# Interface substitutions in a minibinder against a bacterial adenylyltransferase

The binder covers a largely helical surface of a probable bacterial nicotinate-nucleotide adenylyltransferase, where hydrophobic side chains lie between charged patches and a loop with exposed backbone. All structures and outcomes described here come from computation, and none from measurement.

Target sequence: MLDELLKEDIKSLGIMGGTFDPIHNGHLVTAQAAAYQYDLDQVIFVPSANPPHKTEQKITNAEDRYIMVMLATMNNHKFNVSRIELEREGPSYTIDTVRVFKELLGEVDIYFITGADAILEIFTWKKAHQILKECKFIAATRPGYSLSKLKDGIYEKYRNQIFQLEIPGLAISSTDIRQRVQNKRPIKYQLPSAVEAYIKKRRLYLDT

Starting binder, 70 residues: MSPDDKILLEAVKTIINKFVERVRKAGVYNAGVEAQRKQLLKDAERILPTNENLEEALAYLEREMRKLAQ

Folding the sequences together gives this model.
């Protein structure tokens, strides 16, 4: 949808991937901090379509997850959301998403924004070495965590592509939010009010 | 209109205006885009408070917004 409109002169782009079931303030704080510290022109949120393997737990309809991201990011001029992984047939890999945005935007620095734990697992991603050559990574960490404690190997080889970002240690998770809704506990302030209103009106995460 | 409906309506109006701003920055803004912006805002006010299928209503509005980029 809006991907064609990103062709304005963008030199640096953050990609925030995730299931976003739902998106919450932990995601937004991370994206905002990344955009500020690394002077990103835009951060694009990219909801995932499906897990790459058989579904073990039911995830919320992709359209609902996309809408919640759109509602969560509407008030930030640097934030956008893309359907690119939702419209892709078959398994969806990060390298394919990065390459599409390079094709759309030309010469752009792409920073994939992820949690520090995901960086530790990056070597299991399809074509891990290739994606580390093609984009930079922003590894969001809680206070006191340091990537320099990682062993050598791929981290040492690609450390110039991996950038650390310290964010507040907010104990907010989509799993906890879903449990709170199921148990009729409050979720206010853990995500934007429009997302909360959407969850209520759509009756998401209820055991009915 | 419920408080949740008011919140969602204001959010959708914000999204429409944000999208129109993107169209304007891309250099494709014209009087037709402004007329469509006004129509989208009216459609949102009509559709969102009464539509049981909020997902479908927002998908419709997004499709109409995509036409602004053409």
């Amino acid at each position: 949808m809006l991907d064609e409109l990103l062709k304005e002169d963008i030199k640096s782009l953050g990609i925030m991937g995730g299931t976003f079931d739902p998106i919450h303030n932990g995601h937004l704080v991370t994206a905002q901090a990344a955009a500020y510290q690394y002077d990103l022109d835009q951060v694009i949120f990219v909801p995932s379509a499906n897990p790459p393997h058989k579904t073990e737990q039911k995830i919320t309809n992709a359209e609902d997850r996309y809408i919640m991201v759109m509602l969560a990011t509407m008030n930030n001029h640097k934030f956008n959301v893309s359907r690119i992984e939702l419209e892709r047939e078959g398994p969806s890999y990060t390298i394919d998403t990065v390459r599409v945005f390079k094709e759309l935007l030309g010469e752009v620095d792409i920073y994939f924004i992820t949690g520090a734990d995901a960086i530790l697992e990056i070597f299991t991603w399809k074509k891990a070495h290739q994606i580390l050559k093609e984009c930079k990574f922003i590894a969001a960490t809680r206070p006191g965590y340091s990537l320099s404690k990682l062993k050598d190997g791929i981290y040492e080889k690609y450390r110039n592509q991996i950038f650390q970002l310290e964010i507040p240690g907010l104990a907010i998770s989509s799993t906890d939010i879903r449990q709170r809704v199921q148990n009729k506990r409050p979720i206010k302030y853990q995500l934007p009010s429009a997302v909360e209103a959407y969850i209520k009106k759509r009756r998401l995460y209820l055991d009915t | 209109m419920s408080p949740d409906d008011k919140i969602l309506l204001e959010a959708v109006k914000t999204i429409i205006n944000k999208f129109v701003e993107r169209v304007r920055k891309a250099g494709v803004y014209n009087a037709g885009v402004e007329a469509q912006r006004k129509q989208l805002l009216k459609d949102a006010e009509r559709i969102l408070p009464t539509n049981e299928n909020l997902e479908e209503a927002l998908a419709y509005l997004e499709r109409e917004m995509r036409k602004l980029a053409q």

On binder helix 1, Ile7, Leu8 and Ile15 meet the target's helices, Asp4 and Asp5 pair with its lysines, and Lys18 reaches the loop. Binder helix 3 adds Leu54, Glu55, Leu58 and Glu62. Each mutant is made from, and compared with, the working design, meaning the best sequence up to that point.

## The contact faces of helices 1 and 3

L8K/A11P/E62R is predicted to bind far worse. Binder Leu8 rests against target Ala197, Tyr198 and Lys201, and binder Glu62 bonds with target Tyr66 and Arg83. The mutant sits differently, and neither Lys8 nor Arg62 finds a stable partner, although Pro11 still touches target Met74. Charge repulsion and a proline-distorted helix are plausible causes, but their effects cannot be separated.

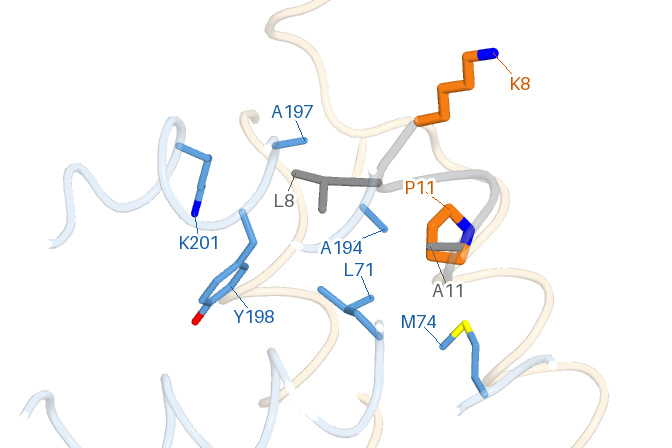
L8K/A11P near target Met74, Tyr198 and Lys201, with old side chains gray, new ones orange and target residues blue. Here and below, any dashes link polar atoms that lie close in one sampled model; the text goes by what most predictions agree on, which may be fewer bonds.

The more conservative L8I/E62Q is also predicted to bind worse. Binder Ile8 keeps leucine's partners, but the binding pose changes, and Gln62 lies against target Met74 without the Tyr66 hydrogen bond or Arg83 salt bridge. Removing the charge may release an anchor, though the isoleucine could contribute.

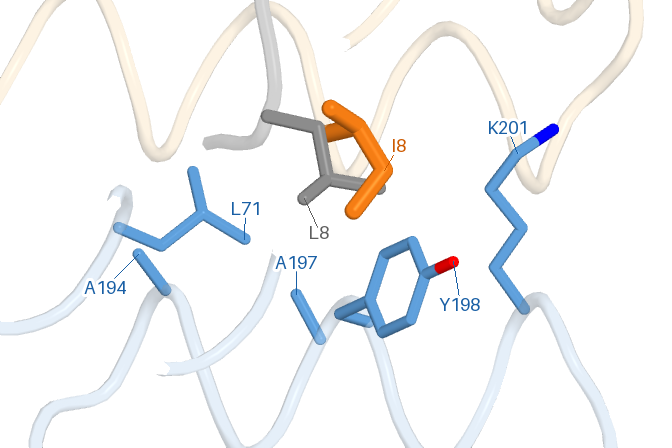
L8I beside target Ala197, Tyr198 and Lys201.

With I7L/R66W, predicted binding is worse. Binder position 7 keeps target Ala194 and trades Ala197 for Ser193. Binder Arg66, close to the like-charged target Arg83, gives way to a tryptophan that touches target Met1, Leu2 and Leu5. That exchange looks favorable, so the contacts do not readily explain the loss.

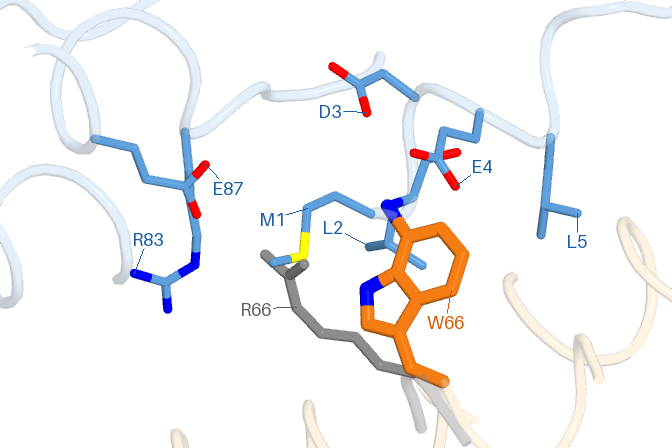
R66W with target Met1, Leu2, Leu5 and Arg83.

The mutant L8M/A11V/K25R is predicted to bind far worse. Beforehand, binder Leu8 and Ala11 lie against target Tyr198 and Met74, respectively, while binder Lys25 only grazes target Glu8. The mutant cannot be placed reliably, so its contacts are unknown, and crowding at binder positions 8 and 11 is only a conjecture.

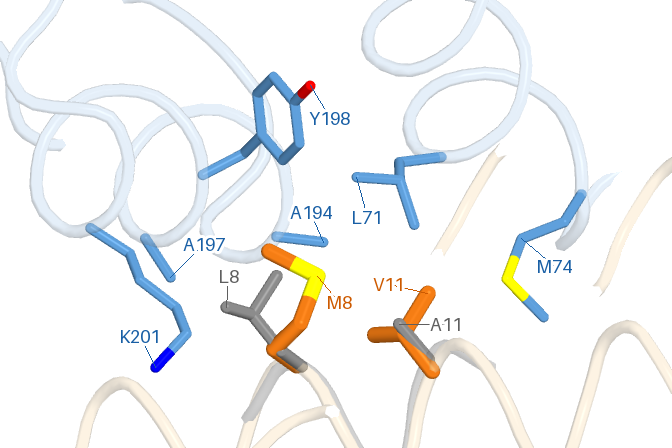
L8M/A11V near target Leu71, Met74 and Tyr198.

F19M leaves predicted binding about the same, and the starting sequence remains the working design. Binder Phe19 spans target Met1, Leu2 and Leu5, whereas methionine reaches only Leu2. Binder Ala69 picks up target Leu5, and binder Arg22 loses its bond to the target His77 backbone. The aromatic ring appears dispensable here.

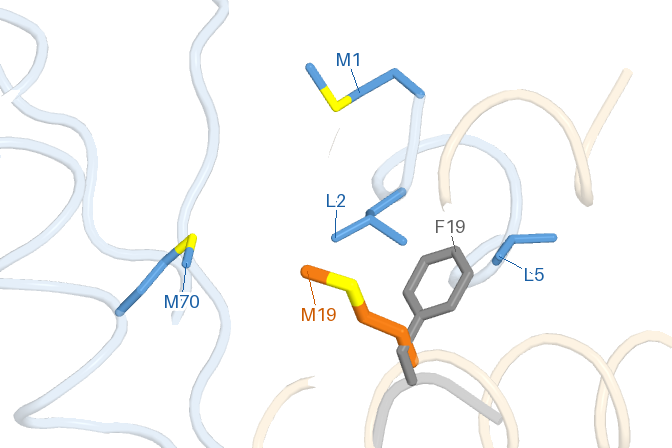
F19M beside target Met1, Leu2 and Leu5.

## The target loop around His77

K18R/N51Q is predicted to bind better and becomes the working design. Binder Lys18 donates hydrogen bonds to the backbone of target Thr73, Asn76 and Phe79; arginine keeps these and adds Met74 and His77. Its broad guanidinium group is well suited to a cluster of carbonyl oxygens. Binder position 51 only brushes target Lys201 before and after, making Arg18 the likelier contributor, although it is not tested alone.

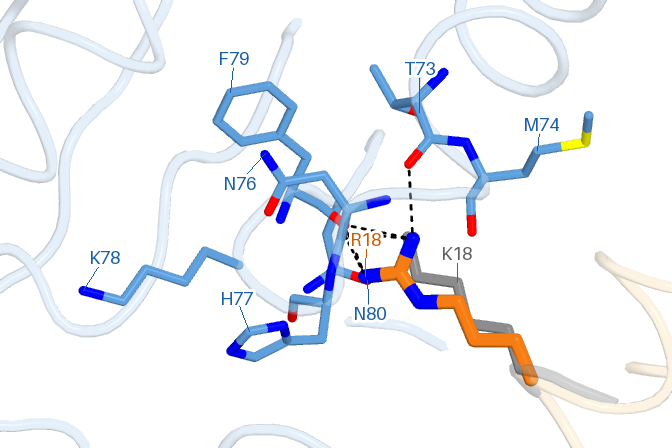
K18R with target Thr73, Met74, Asn76, His77 and Phe79.

One helical turn away, R22M improves predicted binding and is carried forward. In the working design, binder Arg22 hydrogen-bonds to target Asn80 and the Phe79 backbone, whereas methionine only skims target Met74 and Asn80. Binder Thr14 moves from target Met74 to Asn75, and binder Arg18 releases target Thr73. These contacts offer no clear explanation, though removing a positive charge beside Arg18 may help.

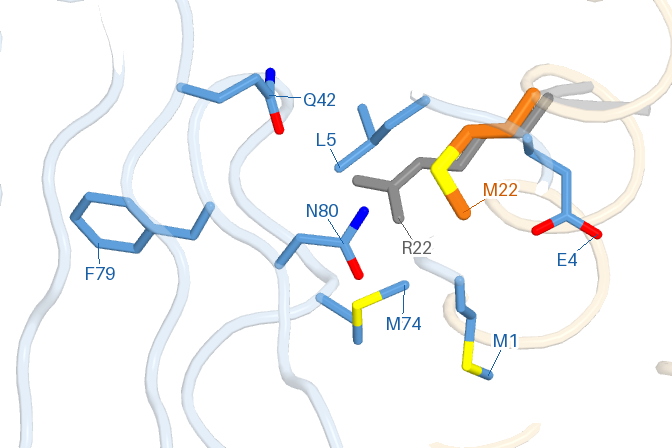
R22M near target Met74, Phe79 and Asn80.

## The target helix bearing Tyr198 and the neighboring loop

L8P is predicted to bind about as well as the working design and is not retained. Proline gives up leucine's contacts with target Tyr198 and Lys201 and scarcely reaches Ala197. The binder shifts, losing the salt bridge from its Asp5 to target Lys201, while its Ala11 and Thr14 regain target Met74 and its Arg18 regains target Thr73. These gains may offset the losses.

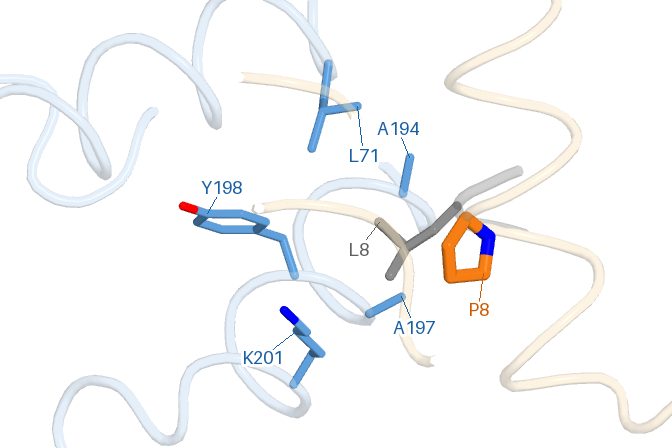
L8P beside target Ala197, Tyr198 and Lys201.

Predicted binding is likewise little changed by L54E, which is not kept. Binder Glu54 lies against target Tyr198, Lys201 and Arg202, as leucine does, and adds a salt bridge to Lys201, which loses its contact with binder Leu8. The new charge pair may simply compensate for a less hydrophobic side chain.

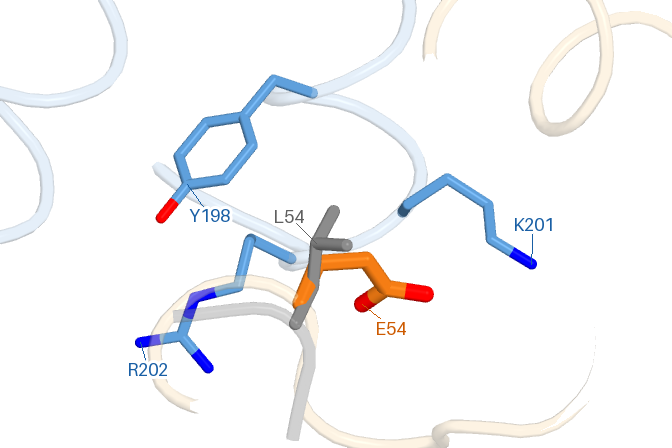
L54E with target Tyr198, Lys201 and Arg202.

R18K/V28K is predicted to bind worse. Lysine at binder position 18 recovers the backbone bond to target Thr73 but forfeits those to Met74 and His77. Binder position 28 has no persistent target contact with either side chain. The result is consistent with a preference for arginine at the loop, although an indirect effect of V28K remains possible.

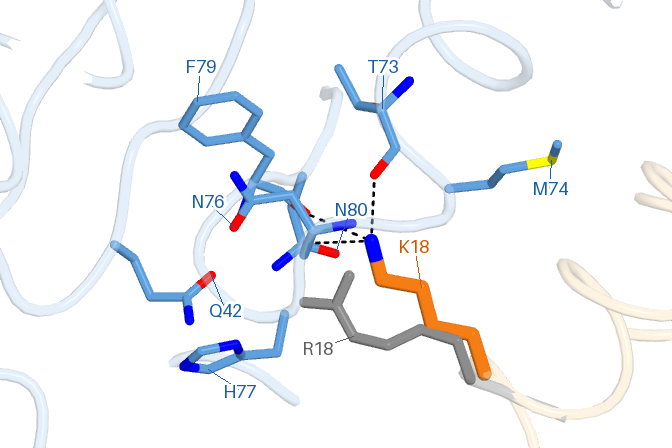
R18K near target Thr73, Met74, His77 and Phe79.

On its own, L8F makes predicted binding far worse. The ring touches target Leu71 and Tyr198, abandoning leucine's contacts with Ala197 and Lys201, and binder Ile7 also loses target Ala197. Because proline sheds contacts here at little cost, the problem is probably the bulk of the ring, which may keep helix 1 from seating properly.

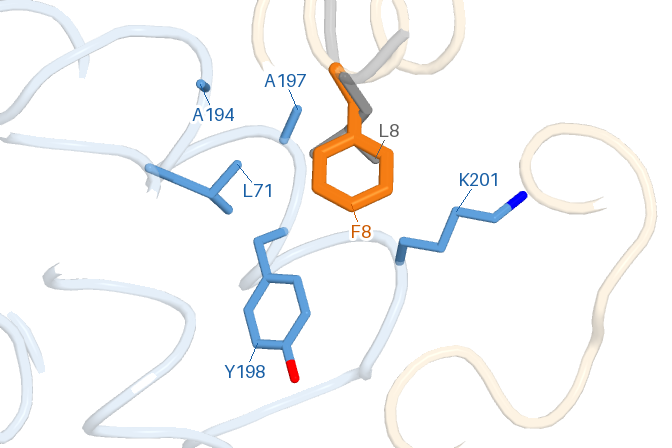
L8F among target Leu71, Ala197 and Tyr198.

## Binder helix 2 and the edges of the interface

The V33I mutant is predicted to bind better and becomes the working design. Neither valine nor isoleucine at this position on binder helix 2 makes lasting contact with the target, so the contacts do not explain the gain. Better packing within the binder is one possibility.

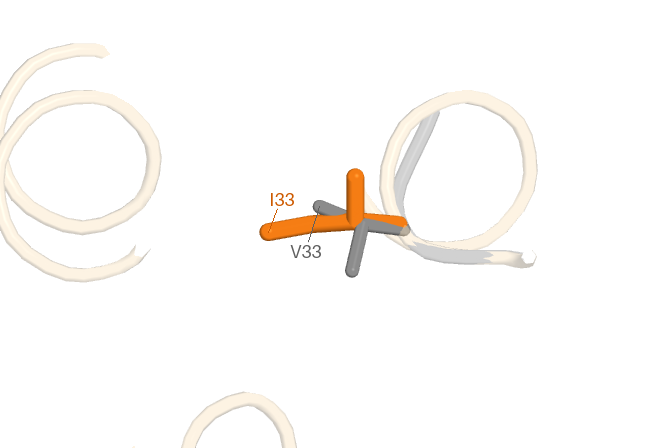
V33I, with no target residue near enough to be drawn.

For L8F/R18K/A59R, the prediction is far worse binding. Binder Phe8 again loses target Ala197 and Lys201, and binder Lys18 lacks arginine's hold on target His77. Binder Ala59 hardly reaches the target, whereas Arg59 forms a salt bridge with target Glu63 but approaches the positive Arg83. L8F alone produces a large loss in the earlier mutant and could suffice here, leaving the effect of A59R unresolved.

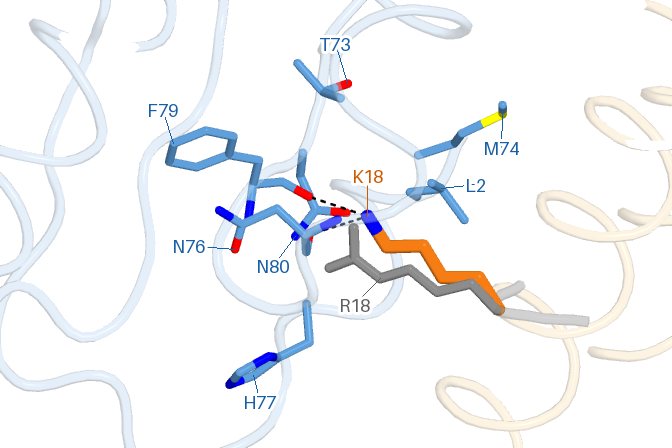
R18K beside target Met74, Asn76, His77 and Phe79.

D4E/D43S/E55R is predicted to bind better, and all three substitutions are kept. Binder Glu55 pairs with target Arg202 but sits near the negative Asp64. Arginine reverses this arrangement, pairing with target Asp64, approaching Arg202, and lying along Asn61, Glu63 and Ile67. Binder Glu4 touches target Lys200 without aspartate's salt bridge, and binder position 43 stays out of contact. The fit of Arg55 is a plausible source of the gain, but no mutant isolates it.

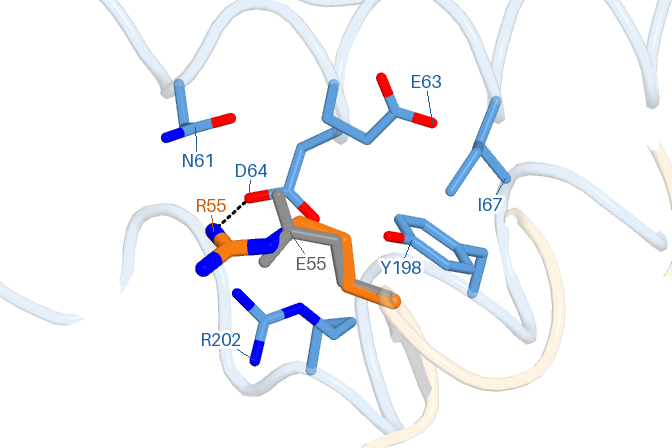
E55R with target Asn61, Glu63, Asp64, Ile67 and Arg202.

R66E makes little difference to predicted binding and is not adopted. Binder Arg66 now hydrogen-bonds to target Tyr66, whereas glutamate has no consistent partner. The binder shifts, bringing its Ala11 and Thr14 back onto target Met74, which may make up for the lost bond.

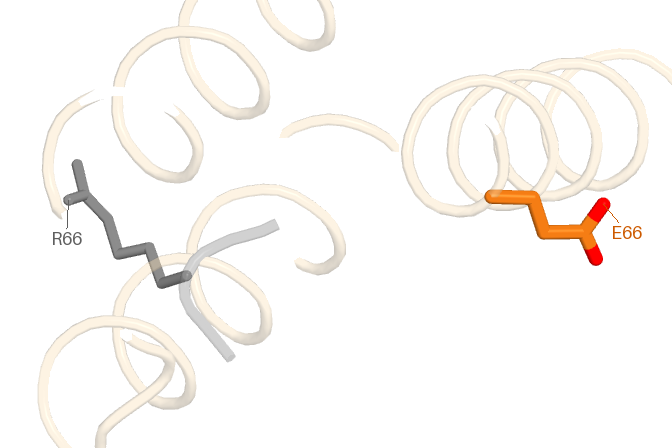
R66E, with the old binder laid onto the new pose and no target residue close enough to be drawn.

## The complete interface

The best design overall carries D4E/K18R/R22M/V33I/D43S/N51Q/E55R and is predicted to bind far better than the starting sequence.

Final binder: MSPEDKILLEAVKTIINRFVEMVRKAGVYNAGIEAQRKQLLKSAERILPTQENLREALAYLEREMRKLAQ

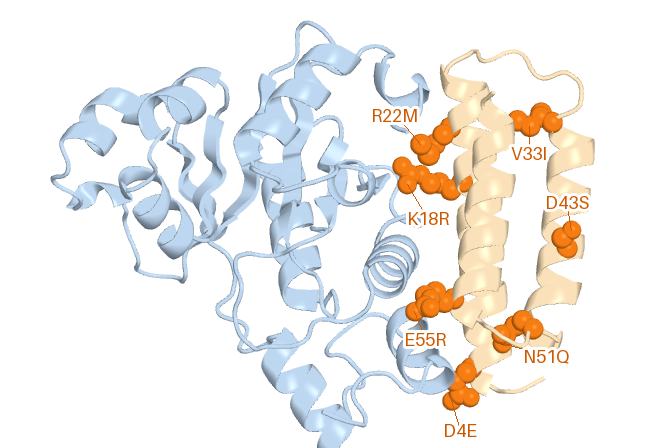
The final complex, with the target pale blue, the binder pale orange and side chains that differ from the start as orange spheres.

The predictions favor a hydrophobic center built from medium-sized aliphatic side chains. Binder Ile7, Leu8, Ile15, Leu54 and Leu58 together cover target Ile67, Met70, Leu71, Met74 and the helix around Tyr198. Binder position 8 tolerates proline with a shift in pose but disfavors phenylalanine, while position 54 also accepts glutamate.

Around this center, the favored designs place arginine at binder position 18 to bond with the target loop's backbone, acidic residues at positions 4 and 5 beside target Lys200 and Lys201, and glutamate at position 62 facing target Tyr66 and Arg83. The best also pairs binder Arg55 with target Asp64. None of these polar choices is tested singly, whereas binder Met22 and Ile33 each improve predicted binding alone, despite little or no target contact.

The predictions argue most directly against a bulky ring at binder position 8. More tentatively, they discourage returning binder position 18 to lysine or removing the negative charge at position 62.